The target is a DUF6817 domain-containing protein from Oxalobacteraceae, possibly just one domain of it. Its binding site combines several loops with the helices beside them.

Target sequence: MKTTIAPELMALLKDLNVAKFPHLHGSAQDHLLGVYEILANWGNTEEVCRGGLFHNIYGTEVFKPQAVSLTQRQAIAQVIGARAEELAFLFCVTRRVGFFDDHVDPQRATLWDEVHKCKIVVDAATIAVLMEIEIANGIEQFSPDLQLAAADARQLLLMSEWMCKQSAGRVSAAAHEDLSAVIDYMRGALAA

The starting design is a 64-residue, three-helix minibinder: MTADEYWIEIFELAIERVKSPSDEEKEELAEEIDEKIKEMKEEYGGEVPEVYTAESMVLIVFFY

Folding the sequences together gives this model.
Amino acid sequence: MKTTIAPELMALLKDLNVAKFPHLHGSAQDHLLGVYEILANWGNTEEVCRGGLFHNIYGTEVFKPQAVSLTQRQAIAQVIGARAEELAFLFCVTRRVGFFDDHVDPQRATLWDEVHKCKIVVDAATIAVLMEIEIANGIEQFSPDLQLAAADARQLLLMSEWMCKQSAGRVSAAAHEDLSAVIDYMRGALAA
Amino acid sequence: MTADEYWIEIFELAIERVKSPSDEEKEELAEEIDEKIKEMKEEYGGEVPEVYTAESMVLIVFFY
């Protein structure tokens, strides 16, 4: 059963024209909607789900084109909420593997902002939801129908195992269970 | 081509590379990606996707 998304969020996705960007299976808009749905099914707050829905709108480390400029952050925050916008901003400007680092003080974790070339200090709750969103992001792209070459599947498995290890006890039980299930599937497929 | 158009084309090639079951086709696509990055670098200088490597292609596509 699909989660109902508020009309103003759908309108914003259309205004930003996120569907113009390519994606693995379908449009970038379909991917973003899928991330929202996964986060909602895991029991996340609306703020976290909206952060996932808009997680790449300012561009990312791996794909720089922006659906909207960083000069428009206030306008975006007025539609999606300040917390959701903050999560999307962090997701866009920082290196995502840093969410999963062993932080010396998890209550004051440091992320590297690749756009502004500076450090951003965040609390444990923020790191936890960033990990939650990134796990949903990866799972949304996963499909048993996607036939990956063995080398690619092994790389994806190694990254997934690292994310699972680093996020254990720090993300929702549902996120951990779904990531574990994807890992188990990949291990089985590679063993065959 | 604009910088955004280069990024889109390079990402489309990365998606195609990830989906390919053939090591030969993956190598050909990697070469094509490298050529597009070189073209983009010649036109725009510092706005090139340096994160794109043969070892990172699957991770790039799955974690965008």
């Amino acid at each position: 059963m699909k989660t109902t998304i508020a009309p103003e969020l759908m309108a914003l996705l259309k205004d930003l024209n996120v569907a113009k960007f390519p994606h693995l299976h379908g449009s970038a808009q379909d991917h973003l909607l899928g991330v929202y749905e996964i986060l909602a099914n895991w029991g996340n707050t609306e703020e976290v789900c909206r952060g996932g829905l808009f997680h790449n709108i300012y561009g990312t480390e791996v794909f720089k084109p922006q659906a909207v400029s960083l000069t428009q952050r206030q306008a975006i925050a007025q539609v999606i909420g300040a917390r959701a916008e903050e999560l999307a901003f962090l997701f866009c400007v920082t290196r995502r593997v840093g969410f999963f680092d062993d932080h010396v003080d998890p209550q004051r974790a440091t992320l590297w902002d690749e756009v502004h070339k500076c450090k951003i200090v965040v609390d444990a709750a923020t790191i936890a939801v960033l990990m939650e969103i990134e796990i949903a992001n990866g799972i949304e792209q996963f499909s048993p129908d996607l036939q990956l070459a063995a080398a690619d599947a092994r790389q994806l498995l190694l990254m997934s195992e690292w994310m699972c290890k680093q996020s254990a006890g720090r993300v929702s039980a549902a996120a951990h269970e779904d990531l574990s299930a994807v890992i188990d599937y990949m291990r089985g497929a590679l063993a065959a | 081509m604009t910088a955004d158009e280069y990024w889109i084309e390079i990402f489309e090639l990365a998606i195609e590379r990830v989906k390919s079951p053939s090591d030969e086709e993956k190598e050909e696509l990697a070469e094509e990606i490298d050529e597009k990055i070189k073209e983009m670098k010649e036109e725009y200088g510092g706005e090139v996707p340096e994160v794109y490597t043969a070892e990172s292609m699957v991770l790039i596509v799955f974690f965008y």

Binder helix 1 lies along the target loops around Pro22 and Phe63, while helix 3 and the C-terminus reach toward target Arg96, Gln141 and Leu156. The structures and effects on binding are all computed, so treat them as plausible guesses rather than measurements. Each step applies swaps to the best binder so far, the incumbent. Residues belong to the binder unless marked as the target's.

Step 1 tries Phe11→Trp and Ser20→Thr. Phe11, in helix 1, rests against target Pro22 and Phe63, while loop residue Ser20 has no stable partner. The pair is predicted to impair binding and is dropped. Trp11 keeps both contacts and hydrogen-bonds to the target Pro22 backbone, but Lys19 and Lys26 lose polar links to the target, perhaps because the larger ring shifts the binder.

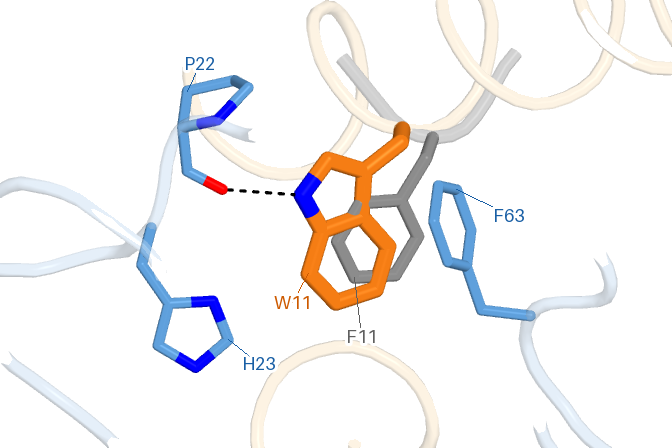
Phe11→Trp, with the old side chain gray, the new one orange, and target Pro22, His23 and Phe63 blue. These views use one predicted model apiece and draw its polar contacts as dashes; some don't hold up in repeat predictions, and the text doesn't count them.

Step 2 combines Glu55→Asp and Tyr64→His. Glu55's backbone bonds to target Gln155. The terminal Tyr64 sits among target His23, Asn56, Val62 and Phe63, its backbone bonding to target His55, Arg96 and Asn137. This variant underperforms in silico. His64 hydrogen-bonds to target His23, but the bonds to target Gln155, Arg96 and Asn137 vanish, suggesting looser anchoring.

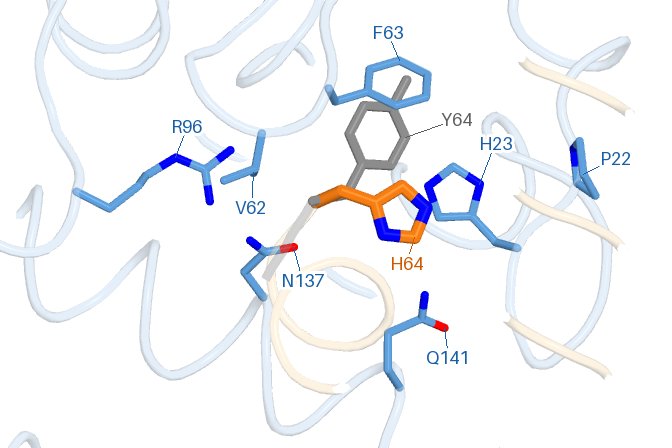
Tyr64→His among target residues including His23, Phe63, Arg96 and Asn137.

Step 3 makes Phe11→Leu, beside target Pro22 and Phe63, and Ile60→Thr, where helix 3 meets target Val62. Predicted binding is about the same, so the incumbent stays. Both replacements keep those partners, suggesting that neither contact needs the original bulk.

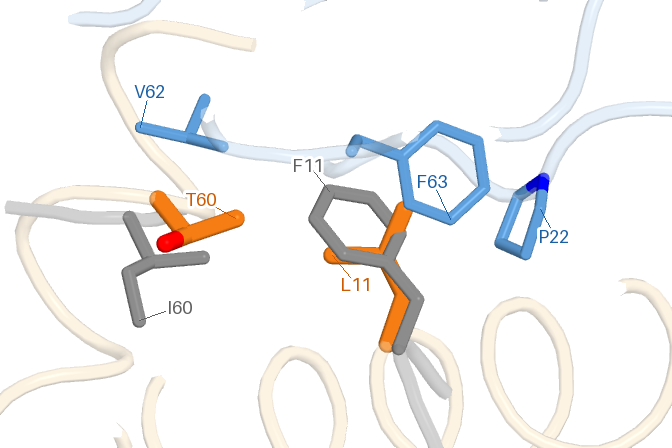
Phe11→Leu and Ile60→Thr with target Pro22, Val62 and Phe63.

Step 4 pairs Phe63→Val with Tyr64→Gln. Binder Phe63 nestles against target Glu134, Gly138, Leu156, Met159 and Met163, and Tyr64 against the target loops. The swaps are expected to hurt. Val63 trades that helical pocket for target Val62, and Gln64 hydrogen-bonds to target His23, probably poor compensation for the lost aromatic packing.

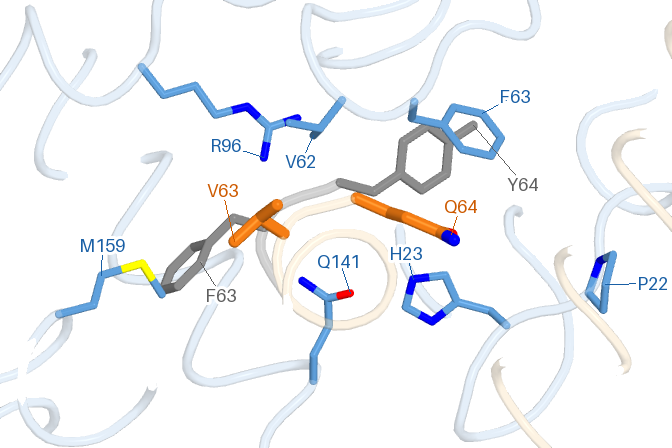
Phe63→Val and Tyr64→Gln near target His23, Val62, Arg96 and Met159.

Step 5 tests Glu12→Asn and Phe62→Asn. Glu12 touches target Pro22, and Phe62 is surrounded by target Leu24, Gln141, Phe142, Leu146, Leu148 and Leu156. The pair is predicted to weaken binding. Asn12 keeps its partner, but Asn62 retains only target Leu156. A small polar amide likely suits this greasy pocket poorly.

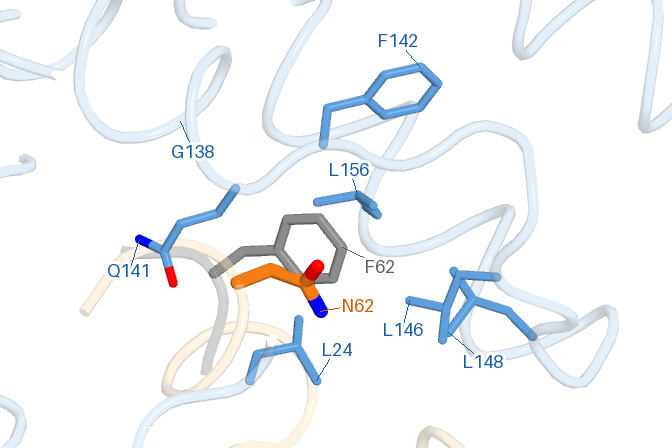
Phe62→Asn amid target residues including Leu24, Phe142, Leu146 and Leu156.

Step 6 brings Ile15→Leu, against target Pro22, His23 and Leu24, and Val51→Leu, in a loop touching target Val62. It underperforms in silico. Leu15 keeps its neighbors, Leu51 disengages, and Lys19 loses its bond to target Leu24. Side-chain shape may matter, but neither swap is isolated.

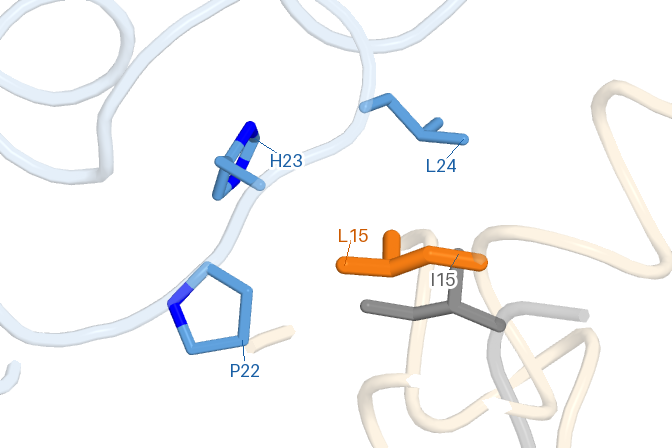
Ile15→Leu beside target Pro22, His23 and Leu24.

Step 7 tries Pro21→Phe, at a loop position free of the target, and Ile60→Met, next to target Val62. These are predicted to impair binding. The binder adopts a different pose in which neither new residue holds a contact, and the cause of that shift is unclear.

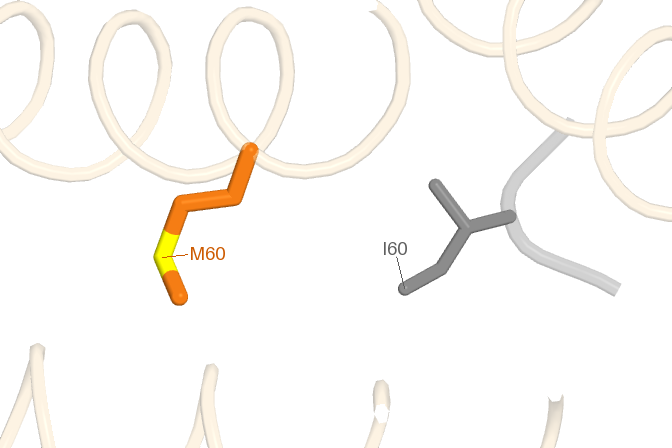
Ile60→Met, with the old binder overlaid on the new pose.

Step 8 alters helix 1 with Trp7→Tyr and Val18→Ile. Trp7 lies along target Phe63, Lys64 and Pro65, while Val18 only grazes target Leu148 and Asp152. The variant outperforms in silico and becomes the incumbent. Tyr7 keeps the same partners, Ile18 reaches target Leu24, and Tyr52 and Val58 gain packing. A better hydrophobic fit is plausible, though either swap could be responsible.

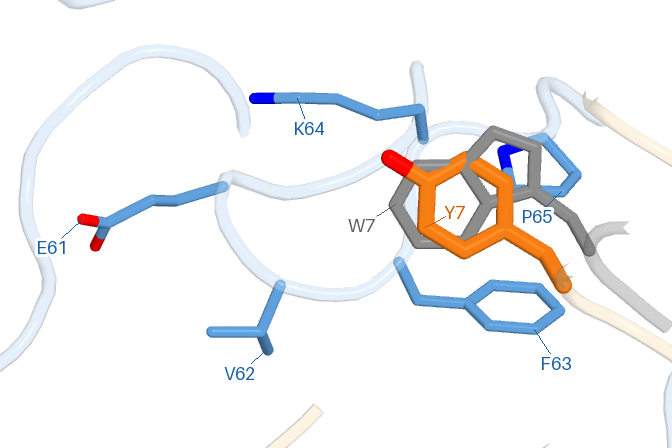
Trp7→Tyr along the target loop from Glu61 to Pro65.

Step 9 makes Glu12→Tyr, beside target Pro22, and Glu55→Thr, where the helix 3 backbone bonds to target Gln155. The combination is expected to hurt. Both interactions survive and only Ile8's contact with target Phe21 disappears, so the contacts explain little.

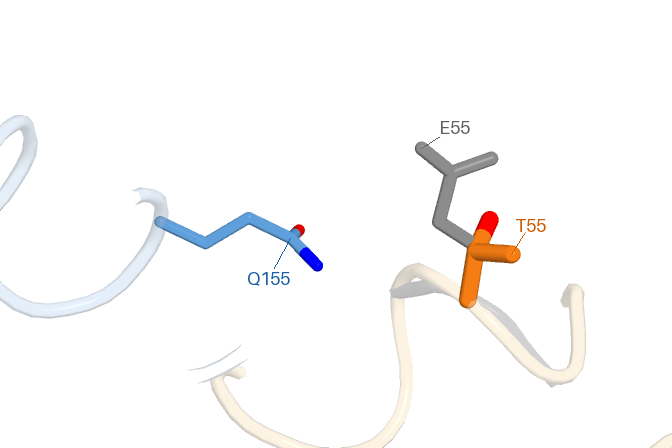
Glu55→Thr next to target Gln155.

Step 10 combines Tyr7→Asp and Ser20→Leu. Tyr7 covers target Phe63, Lys64 and Pro65, and Ser20 brushes target Gln147. The swaps are predicted to weaken binding. Asp7 loses target Lys64, and Leu20 finds no partner. A short carboxylate probably covers this loop less well than a ring.

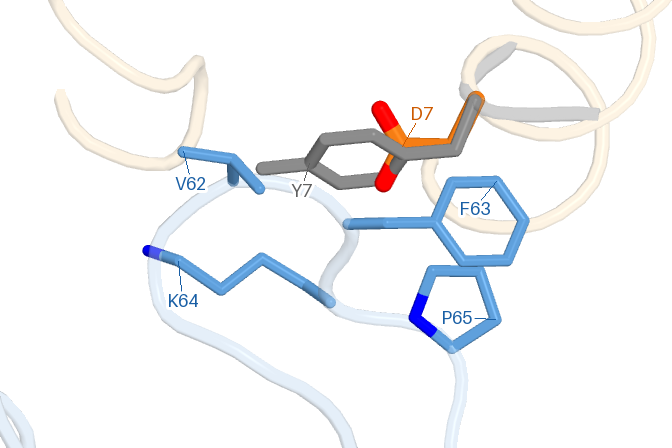
Tyr7→Asp with target Val62, Phe63, Lys64 and Pro65.

Step 11 tests Lys26→Arg and Ser56→Asn. Lys26, in helix 2, touches target Ala149 and bonds to the target Gln147 backbone, while Ser56 skims target Gln155. The pair is predicted to improve binding, and both swaps carry forward. Arg26 forms a salt bridge with target Asp152, replacing one from Arg17, and Asn56 hydrogen-bonds to target Gln155. The longer polar side chains may reach these partners more comfortably.

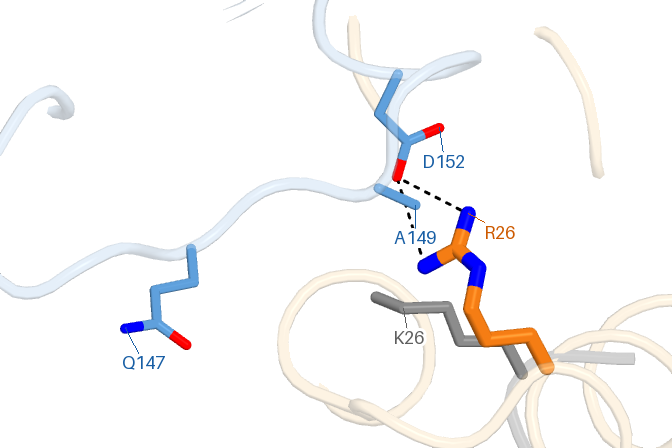
Lys26→Arg near target Gln147, Ala149 and Asp152.

Step 12 applies Arg26→Lys, at the bridge to target Asp152, and Pro49→Leu, in the loop touching target Val62. It underperforms in silico. Leu49 adds contact with target Glu61, but Lys26 lacks the bridge. Arg17 resumes bridging, possibly as an inferior substitute.

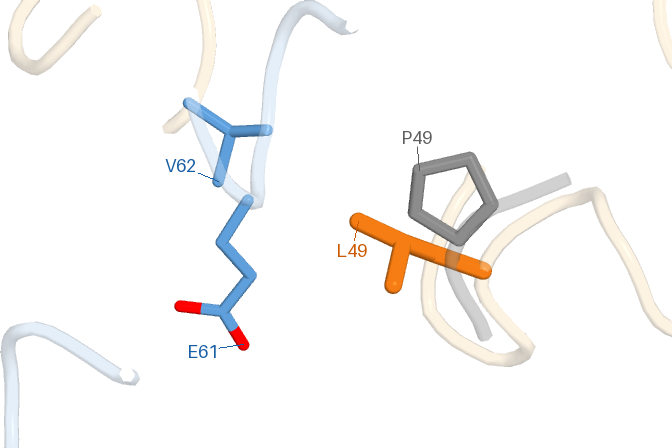
Pro49→Leu beside target Glu61 and Val62.

Step 13 pairs Glu31→Lys, off the interface in helix 2, with Ile60→Ala, against target Val62. The prediction hardly moves, and neither is kept. Ala60 still touches that valine, suggesting a small side chain suffices, although binder Phe63 loses its backbone bond to target Asn137.

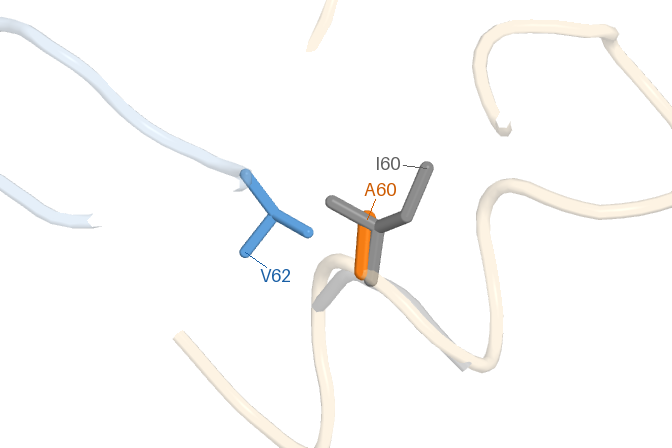
Ile60→Ala next to target Val62.

Step 14 makes Asp23→Glu and Lys41→Arg, at helix 2 positions without lasting target contacts. The result is roughly a tie in silico, so the incumbent stands. Both swaps preserve charge and stay clear of the target, which probably explains it.

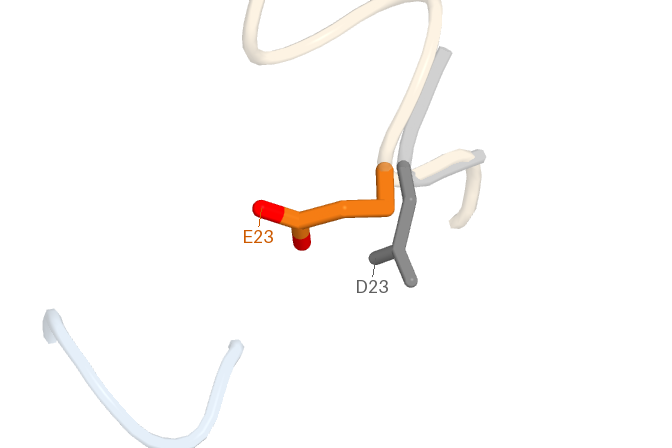
Asp23→Glu, with no target residue close enough to draw.

Step 15 reverses charges with Glu24→Lys and Glu35→Lys, also outside the interface on helix 2. Expected binding is essentially unchanged, and the pair is set aside. Neither lysine engages the target, and Tyr64 loses contact with target His23 at no evident cost.

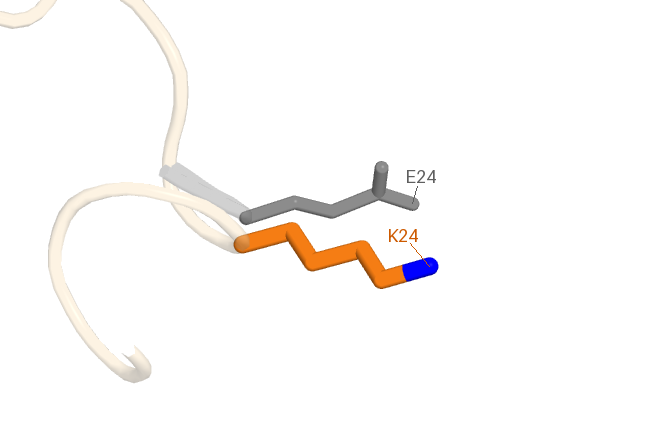
Glu24→Lys on binder helix 2.

Step 16 tries Glu32→Gln and Glu42→Lys, replacing helix 2 acids that have no target partner. The variant runs about level in silico and is not adopted. The new residues make no contacts either, so their charge presumably matters little.

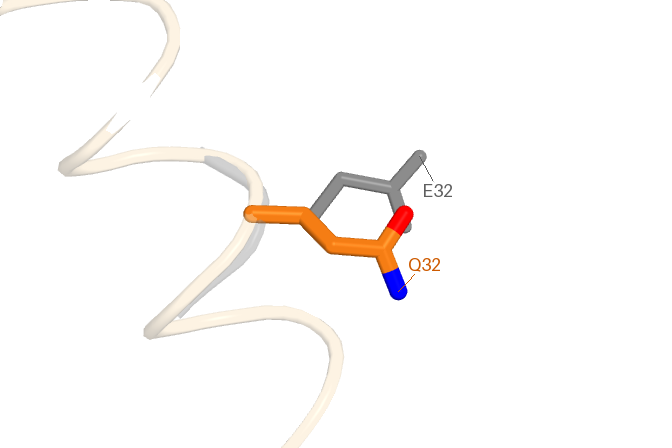
Glu32→Gln, with no target residue in view.

Step 17 combines Tyr7→His, along target Phe63, Lys64 and Pro65, with Arg26→Ile, beside target Ala149 and Asp152. It is predicted to impair binding. His7 keeps its partners, but Ile26 cannot form a salt bridge and scarcely reaches target Ala149, while Ile18 leaves target Leu24. Those losses likely outweigh Arg17's renewed bridge.

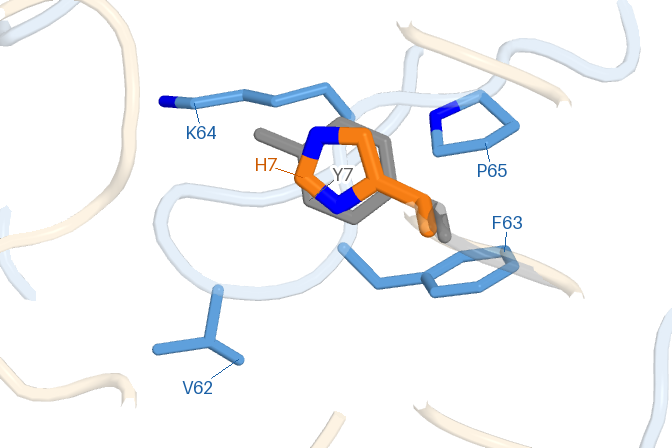
Tyr7→His along target Val62, Phe63, Lys64 and Pro65.

Step 18 puts Glu24→Lys and Glu32→Gln together, both at positions out of contact with the target. Predicted binding stays about the same, as does the lack of contact at either position, so the incumbent is retained. Arg17 gains a bridge to target Asp152, apparently adding little.

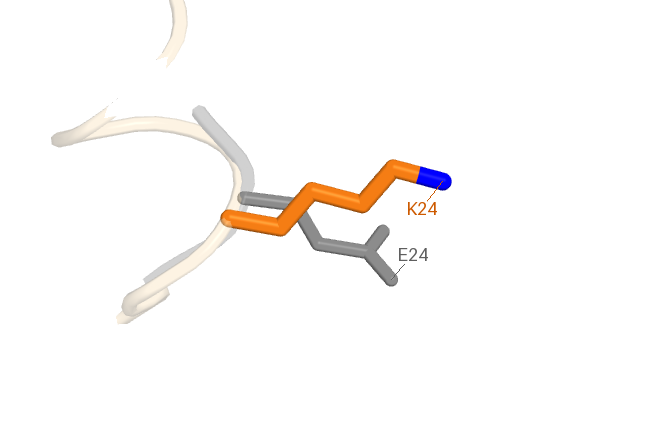
Glu24→Lys, with no target residue near enough to show.

The best design carries Trp7→Tyr, Val18→Ile, Lys26→Arg and Ser56→Asn. It far outperforms the start in silico, and its interface is confidently predicted.

Final sequence: MTADEYYIEIFELAIERIKSPSDEEREELAEEIDEKIKEMKEEYGGEVPEVYTAENMVLIVFFY

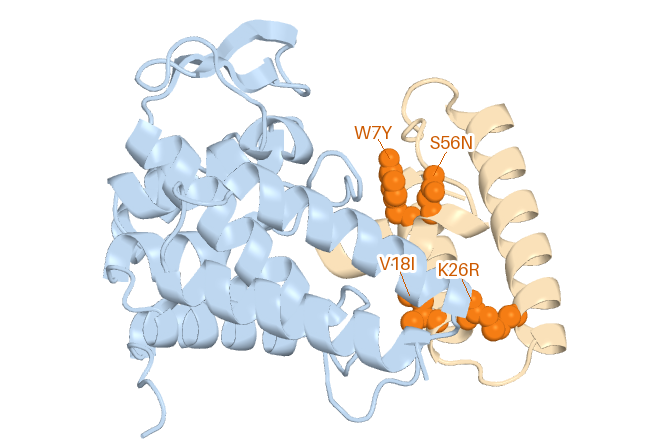
The final complex, with the target pale blue, the binder pale orange, and side chains that differ from the start as orange spheres.

For this target, the predictions favor an aromatic C-terminus on the binder. Phe62 fills the pocket around target Phe142 and Leu156, binder Phe63 meets target Met159 and Met163, and Tyr64 lies against target His23. On helix 1, they favor Tyr7 along target Phe63 to Pro65, with hydrophobic residues at 11, 15 and 18 covering target Pro22 to Leu24. At the polar edge, they favor Arg26 facing target Asp152 and Asn56 facing target Gln155. Because the swaps come in pairs, these individual preferences remain inferences.

Leucine at 11, small residues at 60 and charge changes on the noncontacting parts of helix 2 look tolerable. The predictions argue against small or polar replacements at 62 to 64, aspartate at 7, tryptophan at 11, and giving up the arginine at 26.